# Designing a minibinder around an arginine on a β-strand

An arginine stands out on this target, its positive charge set beside a strip of mostly hydrophobic strand residues. The target is phenylalanyl-tRNA synthetase subunit alpha from Bacteroidota, possibly just one domain of it, and the binder is a helical protein of 92 residues. Every structure and binding change here is a computer prediction, not an observation.

Target sequence: MRKDIEIPTVEGVDIAAVLEWNEEFMQNTWYAYLFNNTDKDMEAILIVSQASGIIDGEERATGSFRHAFPKLAPKESQKIELFDEAVFQLNNHFFLTFFTDAKLHDKAFTFPANSVSEDKLIELENSDKKGVLAL

Starting binder: RSLLLEIMENPENIDGLFDFQEEMRRLRDEFLEAESEEEKEEIATEMAILTVEAAKEFGLSFDQMRELFGYFFDPGNPIYFEILEDVWEASQ

A model of the two together, with the target as the first chain:
Amino acid sequence: MRKDIEIPTVEGVDIAAVLEWNEEFMQNTWYAYLFNNTDKDMEAILIVSQASGIIDGEERATGSFRHAFPKLAPKESQKIELFDEAVFQLNNHFFLTFFTDAKLHDKAFTFPANSVSEDKLIELENSDKKGVLAL
Amino acid sequence: RSLLLEIMENPENIDGLFDFQEEMRRLRDEFLEAESEEEKEEIATEMAILTVEAAKEFGLSFDQMRELFGYFFDPGNPIYFEILEDVWEASQ
Repeated sequence: MRKDIEIPTVEGVDIAAVLEWNEEFMQNTWYAYLFNNTDKDMEAILIVSQASGIIDGEERATGSFRHAFPKLAPKESQKIELFDEAVFQLNNHFFLTFFTDAKLHDKAFTFPANSVSEDKLIELENSDKKGVLAL
Repeated sequence: RSLLLEIMENPENIDGLFDFQEEMRRLRDEFLEAESEEEKEEIATEMAILTVEAAKEFGLSFDQMRELFGYFFDPGNPIYFEILEDVWEASQ
């Protein structure tokens, strides 16, 4: 019997930086989105985002931002938050937990510093959105 | 309808769920880095303490806590499950 806790890889669940038109700002605006490309409901979704890094030799960090969503159906996406371009030069971390079939899953996502830009947009699966996938 | 969704419907529980998520993530990282069985059991005890405290905060019975959070304690390894039971009993 193995005594270690093994944490399986979560597939089909992604976070992306999506660029889309914002009618209120009258400009294209970046948002962080959660994508459920599985065939199961995601339930009790908790997301914590935070950014950190070094700018001009000095450490910088944001606070932590918390987002809770009750449910996300298969093949759907959920807007998490506005993704401010001012933080793109930092490492941006998103920590996700959720349940499927009454089992807890978690996954950590990273947008490395300077990895989010318009020239890196791709077509996103099961969506008409374009974005940059987190690692 | 899952029990965890019922917990989330009470907004007073949301910060507690995030606190649990944050601390559990830290403990799991420590567990994965641990090199000895003694260290792993100690960290599993800390995880059990956190789980029991969360369950009490949310008003859960032992069986409800086990159903929701027992996944962390791998049902195929009875030592970690015994740790969870021992911590629950000690907290009464």

The arginine is the target's Arg66. At the start, the binder's second helix offers it Asp15, Asp19 and Glu22, and lays Phe18 across the target's Leu46, Val48, Arg66, His67 and Ala68. Each mutant is built from the current lead, initially the starting binder, and compared with it.

## The target's N-terminal loop and the middle of the binder

Q: Evaluate L32F, K40E and D74N together: is the predicted binder better, worse or equivalent?

A: Better. The binder's Lys40 only grazes the target's Asp4, whereas Glu40 forms a salt bridge with the target's Arg2. Phe32, like the leucine before it, makes only faint contact, and Asn74 has no lasting partner. The binder repositions, and its Asp15 gains a backbone hydrogen bond to target Arg66. An acid plausibly suits the loop's basic tip, though no change is isolated. This mutant becomes the current lead.

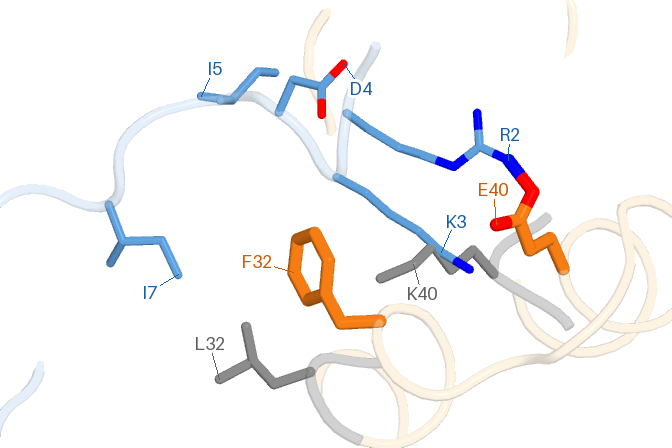
L32F and K40E near the target's Arg2, Lys3 and Asp4, with old side chains gray, new ones orange and target residues blue. Here and below, any dashes link polar atoms that lie close in one sampled model; the discussion ignores those that don't recur across predictions.

Q: Is the mutant with Q21N, F31Q and E40D predicted to bind better than the current lead, worse or the same?

A: Worse. The binder's Gln21 rests against target Leu46, while the shorter Asn21 hydrogen-bonds to target Thr97 instead. Gln31 still meets the target's Arg2, but Asp40 loses the salt bridge to it, and the binder shifts. Reduced reach at 21 or 40 may be responsible. The changes are dropped.

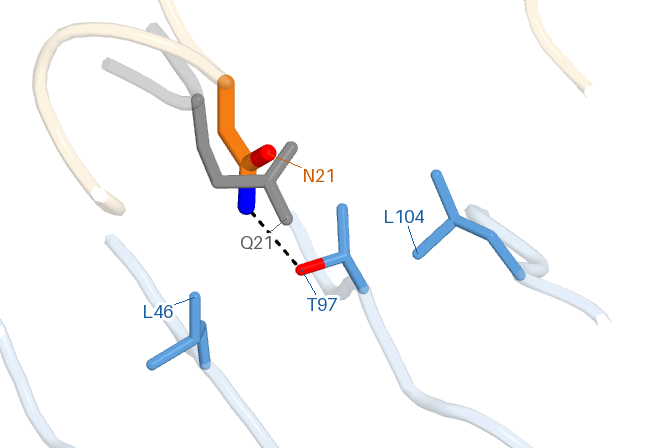
Q21N beside the target's Leu46, Thr97 and Leu104.

Q: Would E22D with E40D alter predicted binding?

A: Yes, it is weaker. The binder's Asp22 keeps the salt bridge to target Arg66, and Asp40 switches from the target's Arg2 to Lys3. The binder's Asp15 loses its backbone hydrogen bond. With both acids still paired, the contacts explain little, and neither change is kept.

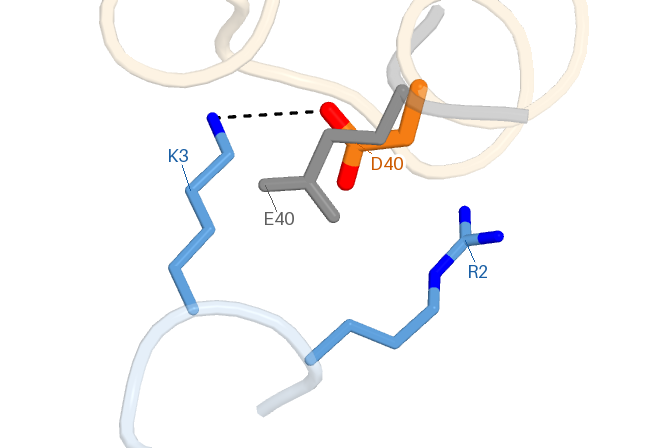
E40D near the target's Arg2 and Lys3, with the old binder laid onto the new pose.

Q: Is predicted binding gained or reduced with E40K and Y71F?

A: Greatly reduced. The binder's Lys40 cannot pair with the like-charged target Arg2 as Glu40 does. Phe71, lacking tyrosine's hydroxyl, leaves target Phe99 and only brushes Leu104. As the binder moves, its Leu17 and Gln21 come off target Leu46. Either change could be the cause, and the current lead stands.

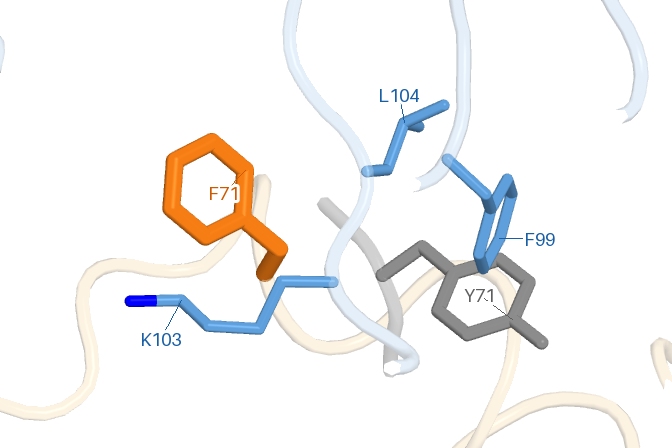
Y71F among the target's Phe99, Lys103 and Leu104.

Q: Evaluate D19E, F31E and F32Q: better, worse or equivalent in the model?

A: Worse. The binder's Asp19 forms a salt bridge with target Arg66, which the longer Glu19 hardly meets. Phe31 lies against the target's Arg2 and Phe32 skims the same loop, but their polar replacements find no steady partner. Lost ring surface and a weakened charge pair may both count. The mutant is set aside.

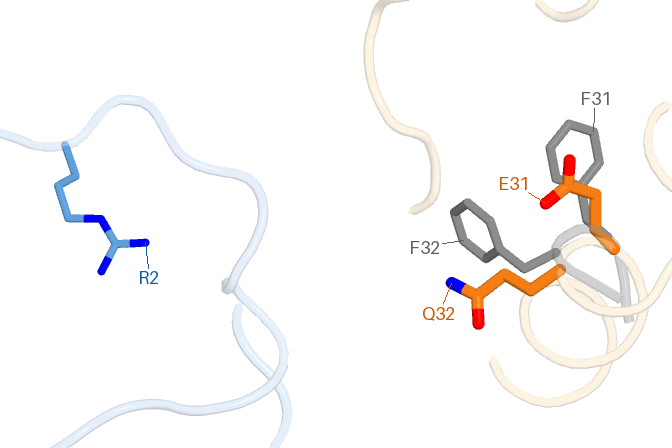
F32Q and F31E near the target's Arg2.

## The face of the target's strands

Q: Does the L5P, F18L and F31M mutant come out better, worse or the same for predicted binding?

A: Far worse. The binder's Leu18 keeps the target's Leu46, Arg66 and Ala68 but misses Val48 and His67, which the phenylalanine ring also covers. The binder's Asp15 loses its hold on Arg66. Pro5, a poor helix former, moves from target Pro70 to Glu43, and Met31 from target Arg2 to Ile5. Thinner coverage at 18 is a likely contributor. Nothing is carried forward.

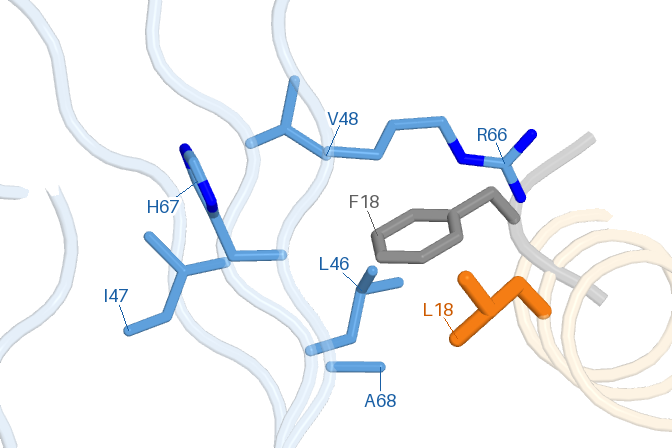
F18L over the target's Leu46, Val48, Arg66, His67 and Ala68.

Q: Would L5I with F72H be expected to bind any differently from the current lead?

A: Yes, more weakly. The binder's Leu5 sits against target Pro70, whereas the β-branched Ile5 only skims Pro70 and Glu43. His72 still meets target Leu104, but with a more polar ring than phenylalanine's. The binder's Tyr71 also leaves target Phe99. Looser hydrophobic contact may explain the result, and the current lead stays.

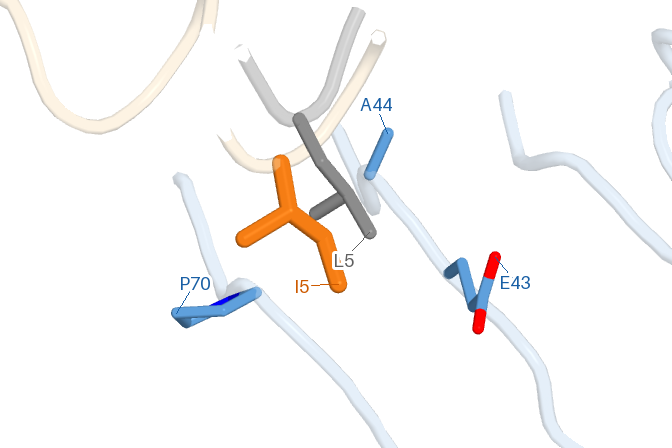
L5I beside the target's Glu43, Ala44 and Pro70.

Q: Is modelled binding gained or reduced with R25F?

A: Gained, by a wide margin. The binder's Arg25 scarcely reaches target Thr97, while Phe25 settles against Thr97 and Asp106. A flat, rigid ring probably covers this strand surface better than a flexible, charged chain. Elsewhere the binder's Met8 gains target Leu46 as Gln21 loses it. This lone change earns the credit, and the mutant becomes the current lead.

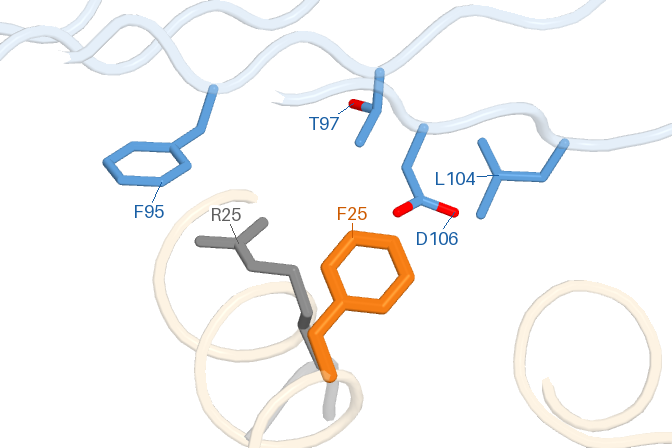
R25F among the target's Phe95, Thr97, Leu104 and Asp106.

Q: Evaluate F31L with F32W: is the computed result a better, worse or equivalent binder?

A: A far worse one. In the current lead, the binder's Phe31 and Phe32 both touch target Ile5, and Phe32 also reaches Ile7. Leu31 and Trp32 give up Ile5 and form backbone hydrogen bonds with the target's Met1, with the tryptophan lying against Met1 and Ile7. Bonds to a presumably mobile chain end may be a poor trade for that hydrophobic contact. Both changes are discarded.

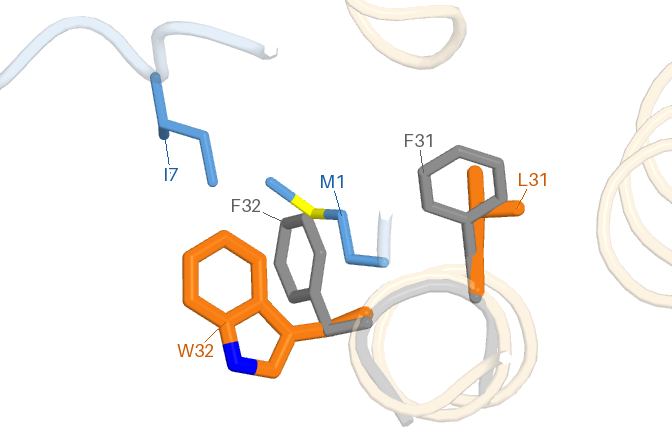
F32W and F31L near the target's Met1 and Ile7, with the old binder laid onto the new pose.

## Around Arg66 and the binder's first helix

Q: Is the F18K and E22R mutant predicted to be better, worse or the same?

A: Far worse. The binder's Phe18 ring and its Glu22 salt bridge both give way to positive side chains where the target presents Arg66. No reliable bound arrangement emerges, so new contacts cannot be described. Charge repulsion and lost hydrophobic cover are reasonable suspects. The current lead is unchanged.

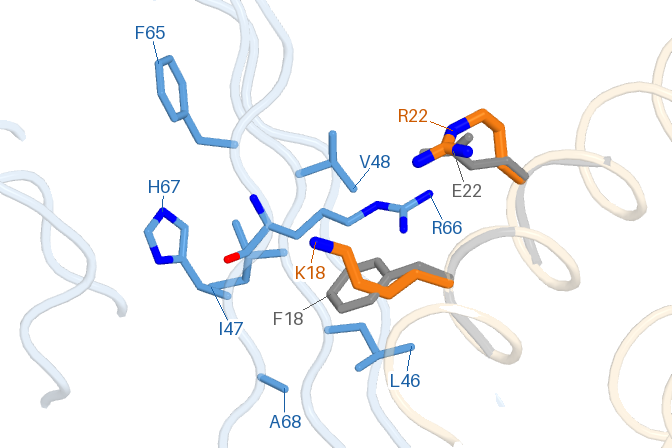
F18K and E22R near the target's Leu46, Val48 and Arg66, with the mutant laid onto the earlier design's pose.

Q: Would F18G with F32R make a difference to predicted binding?

A: Yes, it is much weaker. With no side chain, the binder's Gly18 makes only glancing contact with the target's Leu46, Val48 and Arg66, and glycine also tends to loosen a helix. Arg32 keeps target Ile7 but loses Ile5, and the binder sits differently. The missing ring at 18 probably matters most, though it is not isolated here. Neither change stays.

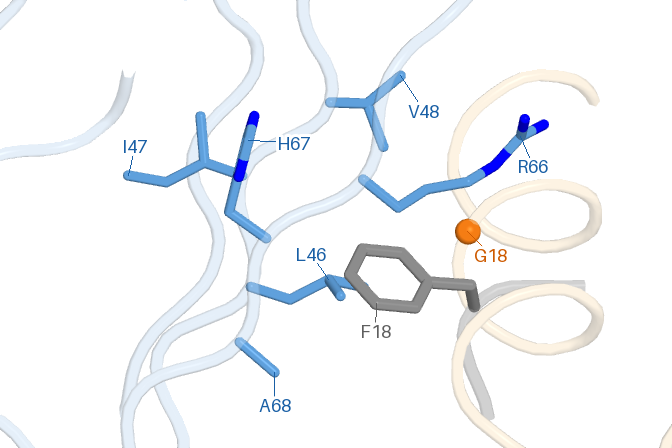
F18G over the target's Leu46, Val48, Arg66, His67 and Ala68.

Q: Is predicted binding gained or reduced with M8W?

A: Sharply reduced. The binder's Met8 fits against the target's Ala44 and Leu46. Trp8 keeps Leu46 and reaches Phe99 and Leu104, but the binder is displaced: its Leu5 leaves target Pro70, and its Glu9 comes near the like-charged target Glu43. The indole seems too bulky for this spot, so methionine is retained.

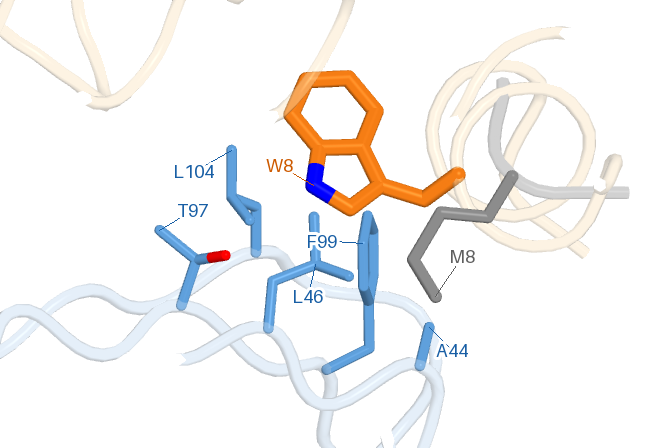
M8W near the target's Ala44, Leu46, Phe99 and Leu104, with the old binder laid onto the new pose.

Q: Evaluate L5E with F32Y: better, worse or equivalent as predicted?

A: Worse. The binder's Glu5 leaves target Pro70 for Ala44 and Glu43, bringing negative charges together. Tyr32 loses the contacts that phenylalanine makes with the target's Ile5 and Ile7. Both changes add polarity beside nonpolar partners, which may be the cost. The current lead remains.

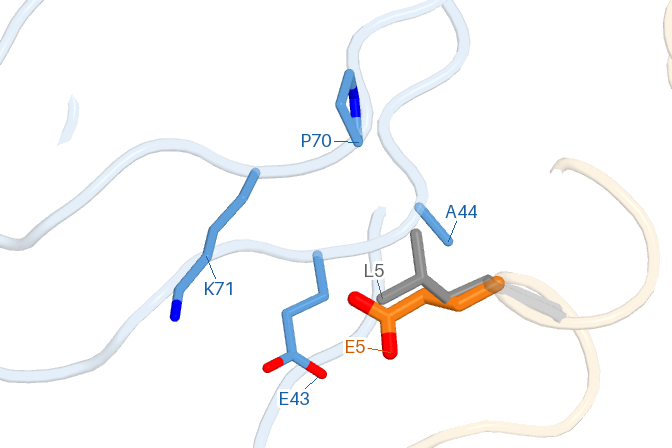
L5E beside the target's Glu43, Ala44, Pro70 and Lys71.

Q: Is the E22L mutant expected to bind better, worse or the same?

A: Far worse. The binder's Leu22 touches target Val48, but it cannot make Glu22's salt bridge with Arg66. The binder shifts, and its Tyr71 loses target Phe99. Since this change comes alone, it suggests that the charge pair is worth more here than added hydrophobic contact. Glutamate stays.

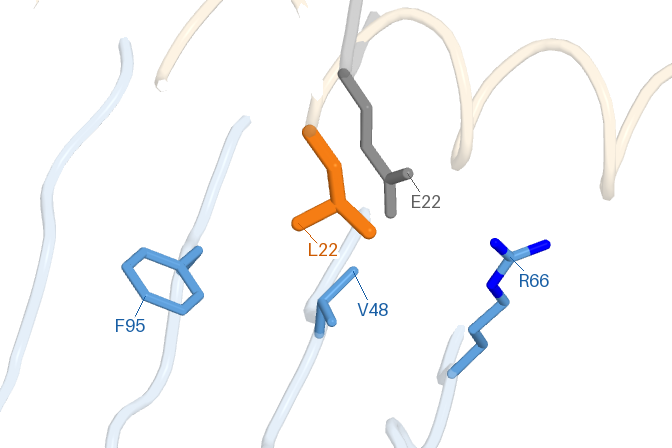
E22L among the target's Val48, Arg66 and Phe95.

Q: Would L4M, F18S and F72Y together change modelled binding?

A: Yes, it is much weaker. The binder's Met4 and Tyr72 keep their predecessors' partners, target Phe99 and Leu104 respectively. Ser18 hydrogen-bonds to target Arg66 but abandons the rest of the phenylalanine's patch. The binder moves, and its Glu22 loses the salt bridge. A small polar group probably cannot stand in for the ring. The mutant is dropped.

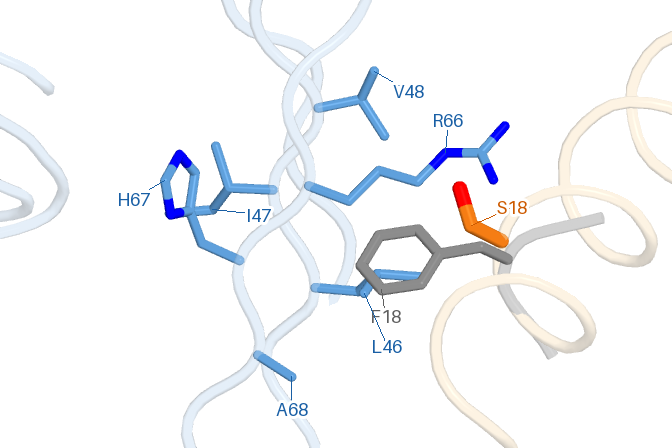
F18S over the target's Leu46, Val48, Arg66, His67 and Ala68.

Q: Is computed binding gained or reduced with F18Y?

A: Heavily reduced. Tyrosine adds only a hydroxyl to the binder's Phe18, yet the model can no longer place the binder with confidence. There are no new contacts to inspect, but the patch around target Leu46 and Val48 may lack room or a partner for that group. Phenylalanine is kept.

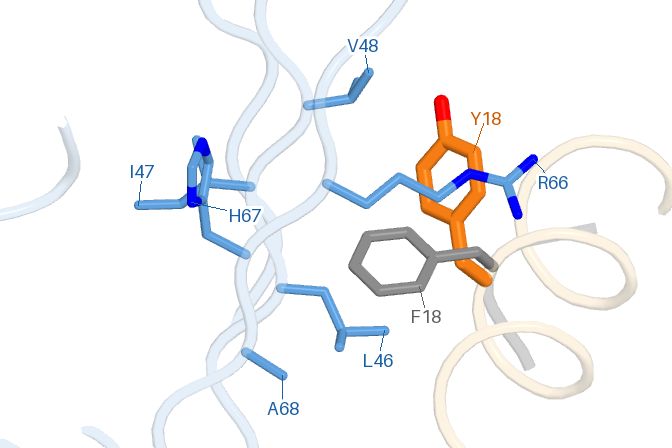
F18Y at the target's Leu46, Val48, Arg66, His67 and Ala68.

## Beside the target's Ile5 and Ile7

Q: Evaluate F32L with G76S: is the predicted binder better, worse or equivalent?

A: Better. The binder's Phe32 lies against the target's Ile5 and Ile7, whereas Leu32, the starting residue, only brushes them and Lys3. Neither glycine nor serine at 76 has a steady target contact. Elsewhere the binder's Ser2 gains a hydrogen bond to target Glu43, its Leu4 meets target Ala44, and its Arg28 meets target Ile5. The changed residues' own contacts do not explain the gain, which may be indirect. This mutant becomes the current lead.

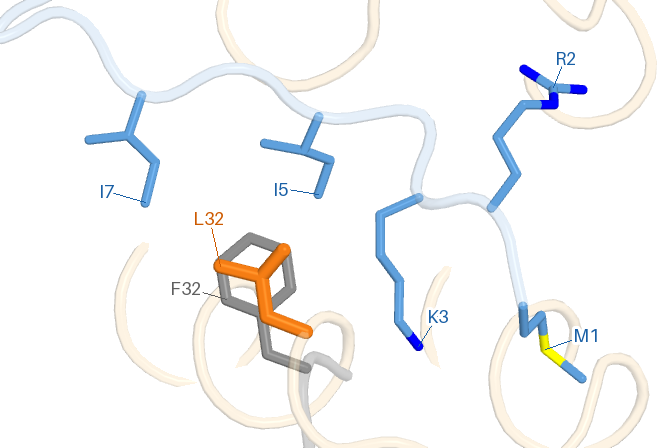
F32L near the target's Arg2, Lys3, Ile5 and Ile7.

## The whole interface

That mutant is the best design overall, carrying R25F, K40E, D74N and G76S. It is predicted to bind far better than the starting binder, with a confidently modelled interface.

Final binder: RSLLLEIMENPENIDGLFDFQEEMFRLRDEFLEAESEEEEEEIATEMAILTVEAAKEFGLSFDQMRELFGYFFNPSNPIYFEILEDVWEASQ

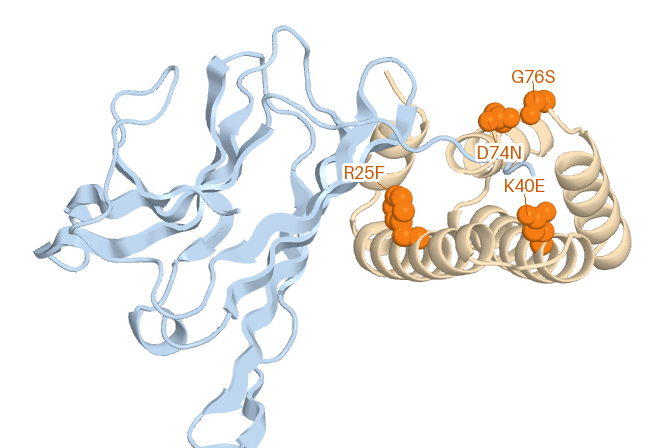
The final complex, with the target pale blue, the binder pale orange and side chains that differ from the start as orange spheres.

The predictions favor two phenylalanines on the binder's second helix. Phe18 covers the target's Leu46, Val48 and Arg66 to Ala68, and every mutant replacing it fares far worse, even with tyrosine alone. Phe25 covers the target's Thr97, Leu104 and Asp106. Alongside them, the binder's acidic Asp15, Asp19 and Glu22 pair with target Arg66, its Gln21 hydrogen-bonds to Thr97, and its Arg28 pairs with Asp106.

At the edges, the predictions favor moderately sized hydrophobic residues at binder positions 4, 5 and 8, and the rings of Tyr71 and Phe72 near target Phe99 and Leu104. Along the target's N-terminal loop, they favor the binder's Phe31 against Ile5 and Glu40 near the basic tip, where it finally pairs with Lys3. The binder's Asn74 also hydrogen-bonds through its backbone to target Asp4. Apart from position 8, these edge preferences rest on combined changes and are less certain.

The predictions argue against positive charge facing target Arg66, an acid beside target Glu43, a bulky ring at binder position 8, and trading the Glu22 salt bridge for a hydrophobic contact.